# A helical minibinder against TsaE

The starting design is a 64-residue minibinder that lays its first and third helices against the tRNA threonylcarbamoyladenosine biosynthesis protein TsaE, from the Bacteroidota/Chlorobiota group.

Target: MDVEIFLSTSPEQTQEFGENFALRLKPGDVVAFYGELGAGKTEFIKGICAGFRVEEIVSSPTFTVVNQYEGVSRKEKPVTIFHVDLYRINSVAELREVGFEELIEDQQGVKLVEWAEYAVALLPPNRYDIHFYSDDDADSNARRIEVMQVVSPQSAHAVP

Starting binder: QTEEDREKFAKILYEIAMILAEEGKEMTEEEIEELREEFREKAKDYTDEETFDSYFDLALEAVR

The two are predicted to dock like this:
């Protein structure tokens, strides 16, 4: 399992990494975002959405839990993007009530999940995990972004 | 709950999920309950016991 490390020194660079990462995404893919508030998760997601030429305003759906954007792939095919923010989910029951399990298994949309720590147990075994680290004090723009494609045999995260 | 509390609980949940995914099939029921008690104590300042147990059970269900 390979980990790609990207070092960002600005929000613009983080968005550029996200835009390039979008080239790797296919319908049905899941991307789980982990890390502290303010570490760059939403900026990376704005980049991904720019890569799919989303024209809507992209912001974290903290209160709505899920935003849906419409974009276009490089092959000029429609792509639906589900932007999920689990920050305000207060229980497993609530996570299920918003339809997260059905959403994460959608075969057509790309799912971008912020605060994925709250749903790790429900994530599909084939996905991308992206960890965001901010090692410095508030005056630093430095961010470390670790990208891992999880491709597990059946037993890694979804065992009988 | 503060943003900081939610970040700390999120880190705890991630750690539980990783431990159970890696080792959970080979753990005895006693070892699982020891893990639950250890992490319940770590999480006590950030969430209530009922919420913690529901997330722990979710992670355990995913392994089994």
């Amino acid at each position: 399992m390979d980990v790609e490390i990207f070092l960002s020194t600005s929000p613009e660079q983080t968005q550029e990494f996200g835009e390039n990462f979008a080239l790797r995404l296919k319908p049905g893919d899941v991307v789980a975002f982990y890390g502290e508030l303010g570490a760059g998760k939403t900026e990376f997601i704005k980049g991904i959405c720019a890569g799919f030429r989303v024209e809507e305003i992209v912001s974290s759906p903290t209160f709505t839990v899920v935003n849906q954007y419409e974009g276009v792939s490089r092959k000029e095919k429609p792509v639906t993007i589900f932007h999920v923010d689990l920050y305000r989910i207060n229980s497993v029951a609530e996570l299920r009530e918003v339809g997260f399990e059905e959403l994460i298994e959608d075969q057509q949309g790309v799912k971008l999940v912020e605060w994925a720590e709250y749903a790790v147990a429900l994530l599909p075994p084939n996905r991308y995990d992206i960890h965001f680290y901010s090692d410095d004090d508030a005056d630093s723009n430095a961010r470390r972004i670790e990208v891992m494609q999880v491709v597990s045999p059946q037993s890694a995260h979804a065992v009988p | 709950q503060t943003e900081e509390d939610r970040e700390k609980f999120a880190k705890i949940l991630y750690e539980i999920a990783m431990i159970l995914a890696e080792e959970g099939k080979e753990m005895t029921e006693e070892e699982i309950e020891e893990l639950r008690e250890e992490f319940r104590e770590k999480a006590k300042d950030y969430t209530d016991e009922e919420t913690f147990d529901s997330y722990f059970d979710l992670a355990l269900e995913a392994v089994r």

Along binder helix 1, R6 reaches the target loop around Y87, A10 lies against target W115, E117 and Y118, and Y14 meets target Y34 and H131. From helix 3, Y55 and L58 rest on target V92. All structures and outcomes here come from prediction, with no laboratory measurement behind them. Each trial is compared with the baseline, the best design so far.

## Helix 1 and the binder's tail

Trial 1. With A17Q+R64K in place, the binder is predicted to bind worse. Binder Q17 touches target V120, as alanine did, and neither tail residue at 64 holds a steady contact. A polar amide may suit the valine poorly, but the two changes are not separated.

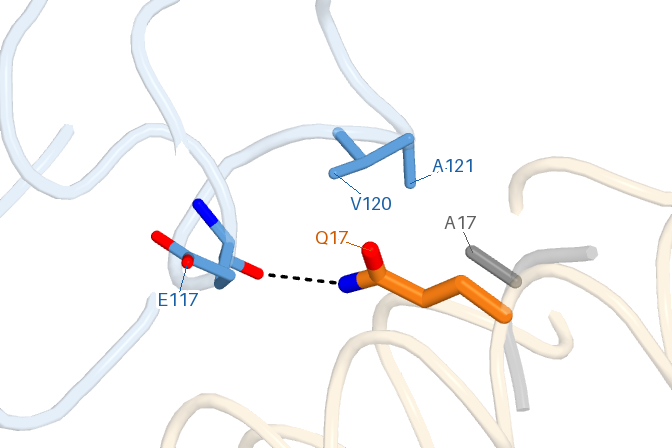
A17Q beside target E117, V120 and A121, with the old side chain gray, the new one orange and target residues blue. Throughout, dashed lines are the polar contacts of just the one model drawn; some don't hold up in repeat predictions, and the text doesn't count them.

Trial 2. E3W+R6I+Y14S — predicted call: far worse. The variant has no reliable placement on the target. In the baseline, binder E3 lies on target L37 and Y87, R6 hydrogen-bonds to the Y87 and I89 backbone and to N90 and Y118, and Y14 hydrogen-bonds to H131. Isoleucine cannot make arginine's side-chain bonds, and serine lacks tyrosine's reach, so several losses could contribute.

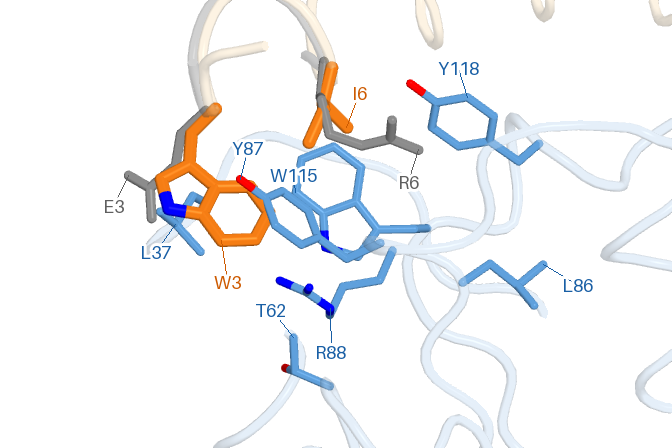
R6I and E3W, overlaid on the earlier pose, near target L37, Y87, R88, W115 and Y118.

Trial 3. I'd call R64Q neutral for predicted binding. Neither side chain engages the target steadily, so the tail's charge seems to matter little. Binder R6 picks up a contact with target R88, without evident benefit, and the starting design remains the baseline.

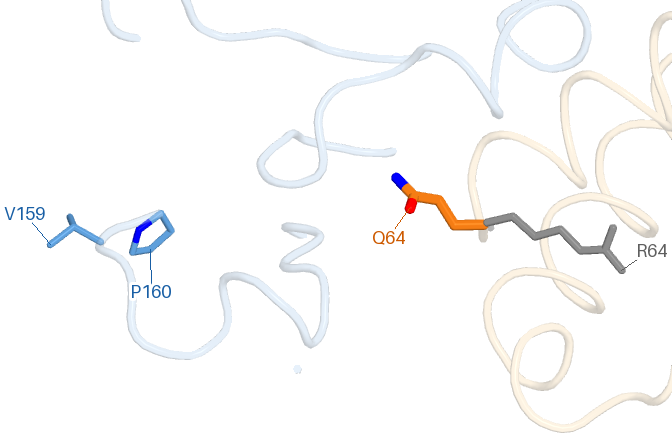
R64Q with target V159 and P160.

Trial 4. With R6Y+L13Y+L58I, expected binding is far worse. No dependable pose emerges. Tyrosine cannot reproduce the spread of hydrogen bonds from binder R6. Meanwhile, L13 on target Y118 becomes bulkier, and L58 on target V92, A121 and L122 branches closer to its backbone. Any of these could upset the fit.

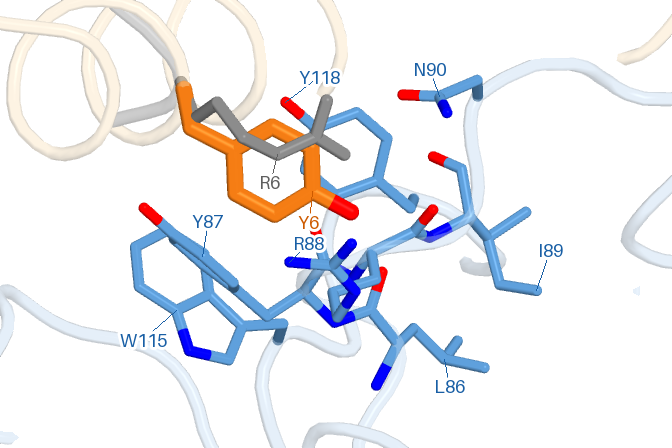
R6Y, overlaid on the earlier pose, beside target L86 to N90, W115 and Y118.

## The surface around target V120 and W115

Trial 5. A17Y — predicted call: better. Where binder alanine reaches only target V120, tyrosine also reaches A121. The ring probably covers more of this small nonpolar patch. A17Y joins the baseline.

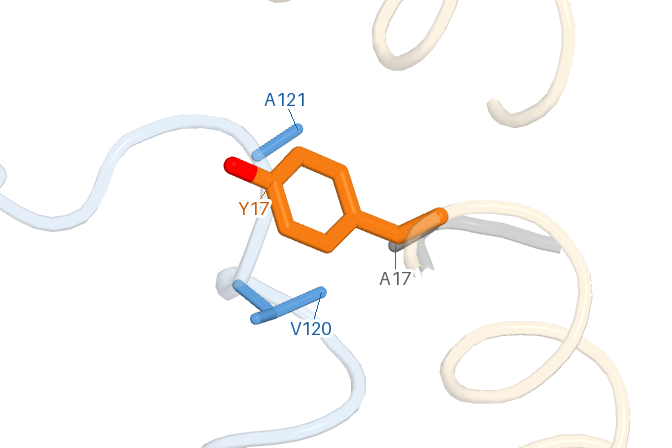
A17Y beside target V120 and A121.

Trial 6. I'd call Y14A a heavy loser for predicted binding. Binder Y14 spans target Y34, E117, V120 and H131, hydrogen-bonding to the histidine. With only a methyl group there, the binder has no trustworthy pose. This single change points to Y14 as an anchor, although it removes ring and hydroxyl together.

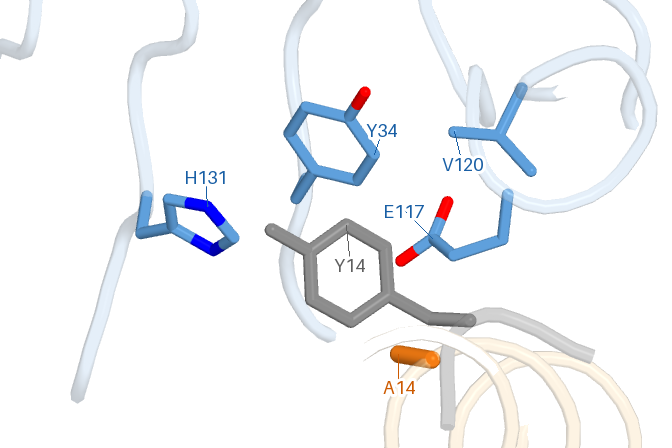
Y14A with target Y34, E117, V120 and H131.

Trial 7. With Y14F+Y17M+A59L, modelled binding is far worse. Again the placement is uncertain. Binder position 14 loses the hydroxyl that bonds to target H131, position 17 loses its ring over V120 and A121, and position 59, which only grazed A121, grows. It is tempting to blame the hydroxyl, but this trial cannot single it out.

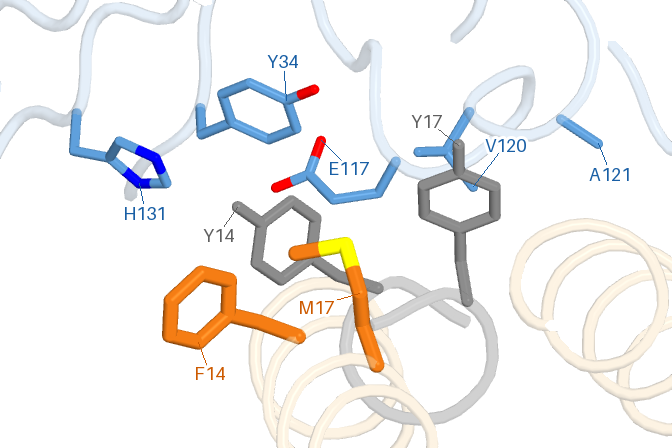
Y14F and Y17M near target Y34, E117, V120, A121 and H131.

Trial 8. A10V — predicted call: far worse. Valine touches the same target residues as alanine: W115, E117 and Y118. The losses appear further up the helix, where binder E3 leaves target L37 and Y87, and R6 loses its bond to the I89 backbone. The likely explanation is a tight space, in which extra bulk pushes the helix away.

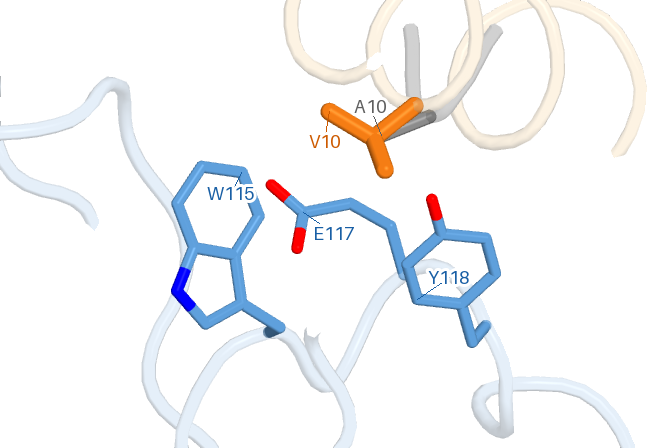
A10V against target W115, E117 and Y118.

Trial 9. I'd expect Y17Q+A62L to weaken binding. Binder Q17 hydrogen-bonds to the backbone of target E117, V120 and A121, but keeps its packing only on V120. L62 touches target A121, as alanine did. Polar groups must shed water to form such bonds, which may make them a poor trade for a ring. Both trials with Q17 lose, though neither tests it alone.

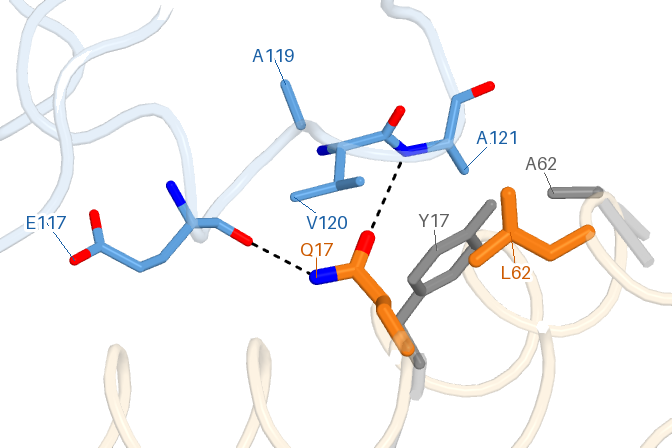
Y17Q and A62L near target E117, A119, V120 and A121.

## The target's loops and V92

Trial 10. With E3D+E7Q, predicted binding is about the same. The shorter binder D3 lets go of target L37 but hydrogen-bonds to Y87. Q7 removes a negative charge beside target E36 and still touches E36 and W115, but loses the bond to the L37 backbone. Binder R6 also stops packing on target Y118. Gains and losses may cancel, and the baseline stands.

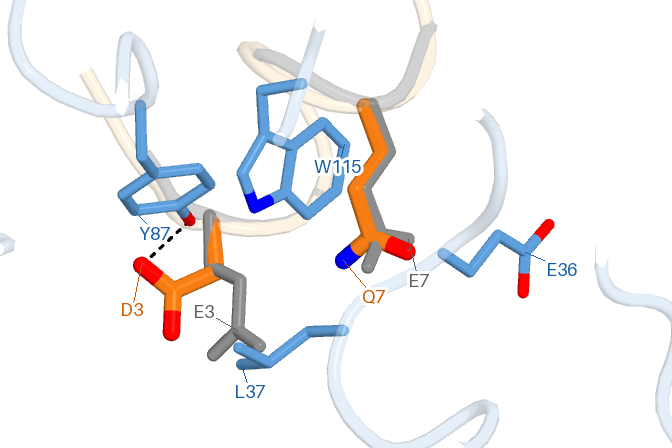
E7Q and E3D beside target E36, L37, Y87 and W115.

Trial 11. R6I+Y55A — predicted call: far worse. No convincing pose remains. The pair strips away binder R6's side-chain bonds to the target loop and Y55's ring over target S91, V92 and Y118. Every replacement of R6 has fared very badly, always alongside other changes, so its importance is an inference.

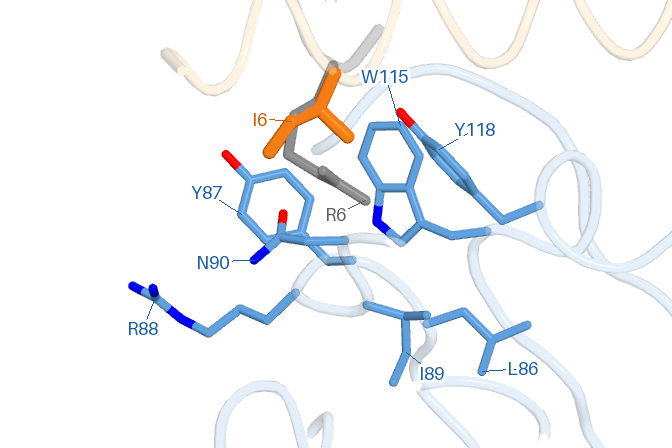
R6I, overlaid on the earlier pose, near target L86 to N90, W115 and Y118.

Trial 12. I'd call S54G+Y55F a winner for predicted binding. Binder F55 keeps tyrosine's contacts with target S91, V92 and Y118, while G54 only brushes the V92 that serine rested on. Binder R6 gains a contact with target W115. Removing hydroxyls may suit this largely nonpolar spot or let the helix settle differently. Both changes enter the baseline, with the credit shared.

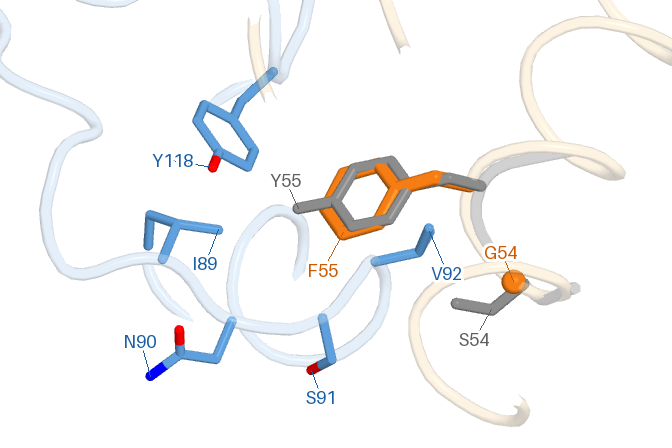
Y55F and S54G beside target I89, N90, S91, V92 and Y118.

Trial 13. With E7A+A59I+E61G, the binder is predicted to bind better. Binder A7 gives up the contact with target E36 and the bond to the L37 backbone, instead nestling against L37 and W115. I59 presses on target A121, which alanine only grazed, while binder L58 loses that contact. Binder E61, which began with a salt bridge to target R96, has no steady partner in this baseline, and neither does glycine. Less charge repulsion and fuller packing are both plausible reasons. All three changes carry forward.

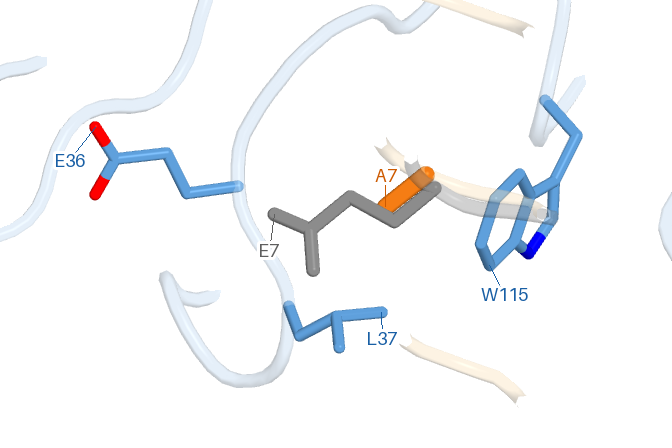
E7A beside target E36, L37 and W115.

## The rim of the interface and target L37

Trial 14. K25N — predicted call: no real difference. Binder K25 only skims target S155, and asparagine has no lasting contact, so little seems at stake here. Binder I59 also loses its contact with target A121 without an evident penalty, a reason for caution about crediting it earlier. The baseline keeps K25.

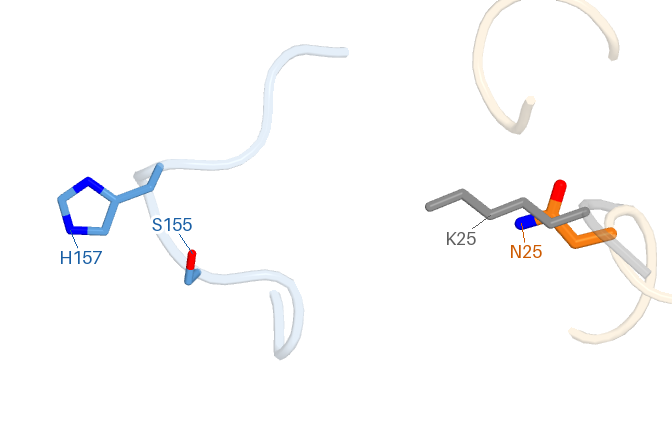
K25N with target S155 and H157.

Trial 15. I'd call A7I a loser for predicted binding. Binder I7 keeps target L37 and W115 and adds E36, while binder K11 gains a salt bridge to E36. The added contacts do not explain the loss. Perhaps a branched, nonpolar side chain sits awkwardly beside the acid, where the unbranched glutamate and glutamine were tolerated.

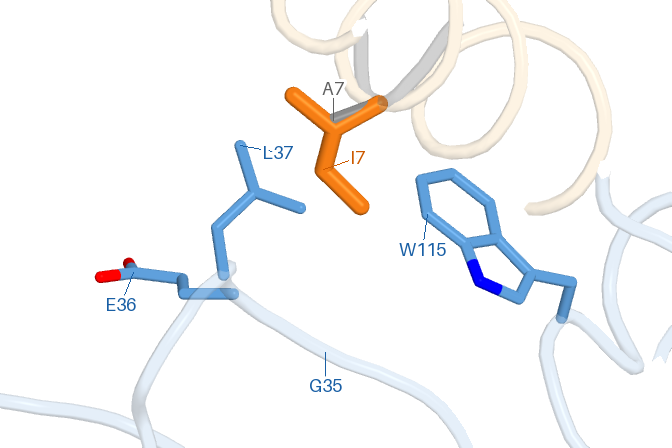
A7I beside target G35, E36, L37 and W115.

Trial 16. With Q1H+A62I, expected binding is essentially unchanged. Binder position 1 loses a faint touch on target N90, and I62 extends from target A121 to L122. This edge appears to have room for a larger side chain, but the pair brings no clear gain and is not kept.

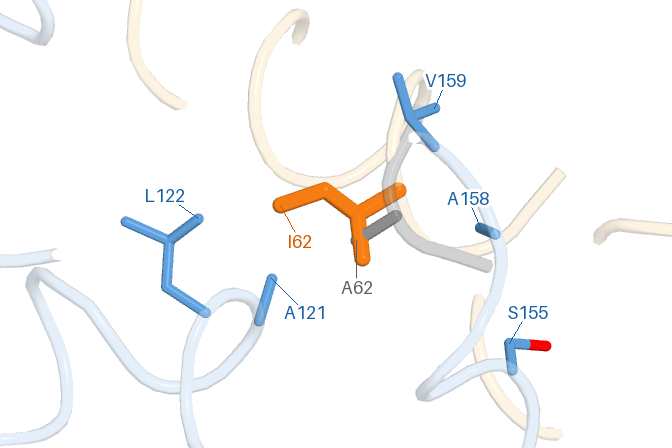
A62I near target A121, L122, S155, A158 and V159.

Trial 17. A7P — predicted call: worse. Proline stays on target W115 but trades L37 for Y87. Binder E3 swaps its packing on target Y87 for a backbone hydrogen bond, and R6 gains target R88 while losing W115 and its bond to the L86 backbone. Proline has no backbone NH to donate, so it probably distorts the helix right beside R6.

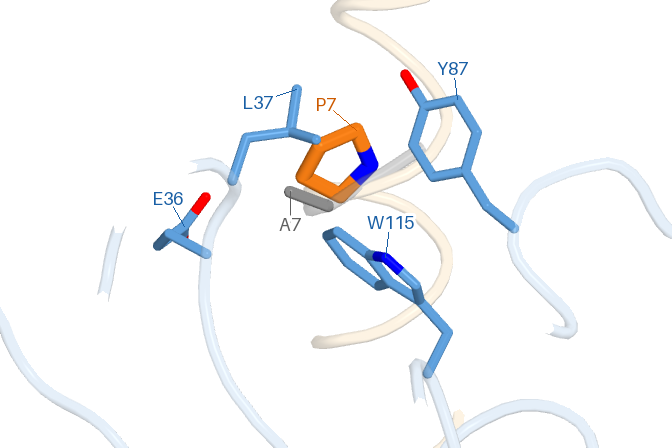
A7P beside target E36, L37, Y87 and W115.

## What the target wants

The best design is the baseline from trial 13, carrying E7A+A17Y+S54G+Y55F+A59I+E61G. It has a confidently modelled interface and is predicted to bind far better than the start.

Final binder: QTEEDRAKFAKILYEIYMILAEEGKEMTEEEIEELREEFREKAKDYTDEETFDGFFDLILGAVR

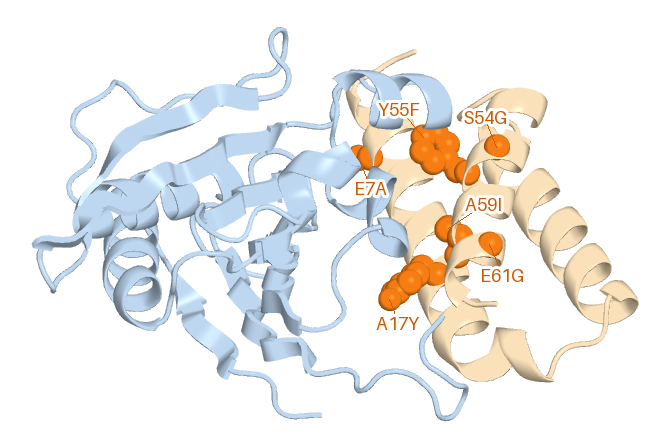
The final complex, with the target pale blue, the binder pale orange and side chains that differ from the start as orange spheres.

On binder helix 1, the predictions favor tyrosine at 14 against target Y34, E117, V120 and H131, alanine at 10 against W115 and Y118, and tyrosine at 17 over V120 and A121. Single changes support each choice. Y14's hydrogen bond is absent from the final model, so its hydroxyl's value remains open. The predictions also favor alanine at 7 beside target L37 and, on less direct evidence, arginine at 6 to bond with the target loop from L86 to N90.

On helix 3, they favor nonpolar cover for target V92, A121 and L122, with phenylalanine at binder 55 and leucine at 58, supported by I59 and A62. These positions, like the glycines at 54 and 61, are never tested alone. Binder positions 1, 25 and 64 appear to offer little.

The predictions argue against cutting back Y14, enlarging A10, or putting isoleucine or proline at 7, and more tentatively against replacing R6 or placing glutamine at 17. The target seems to want rings over its exposed patches and small side chains where the helix passes close.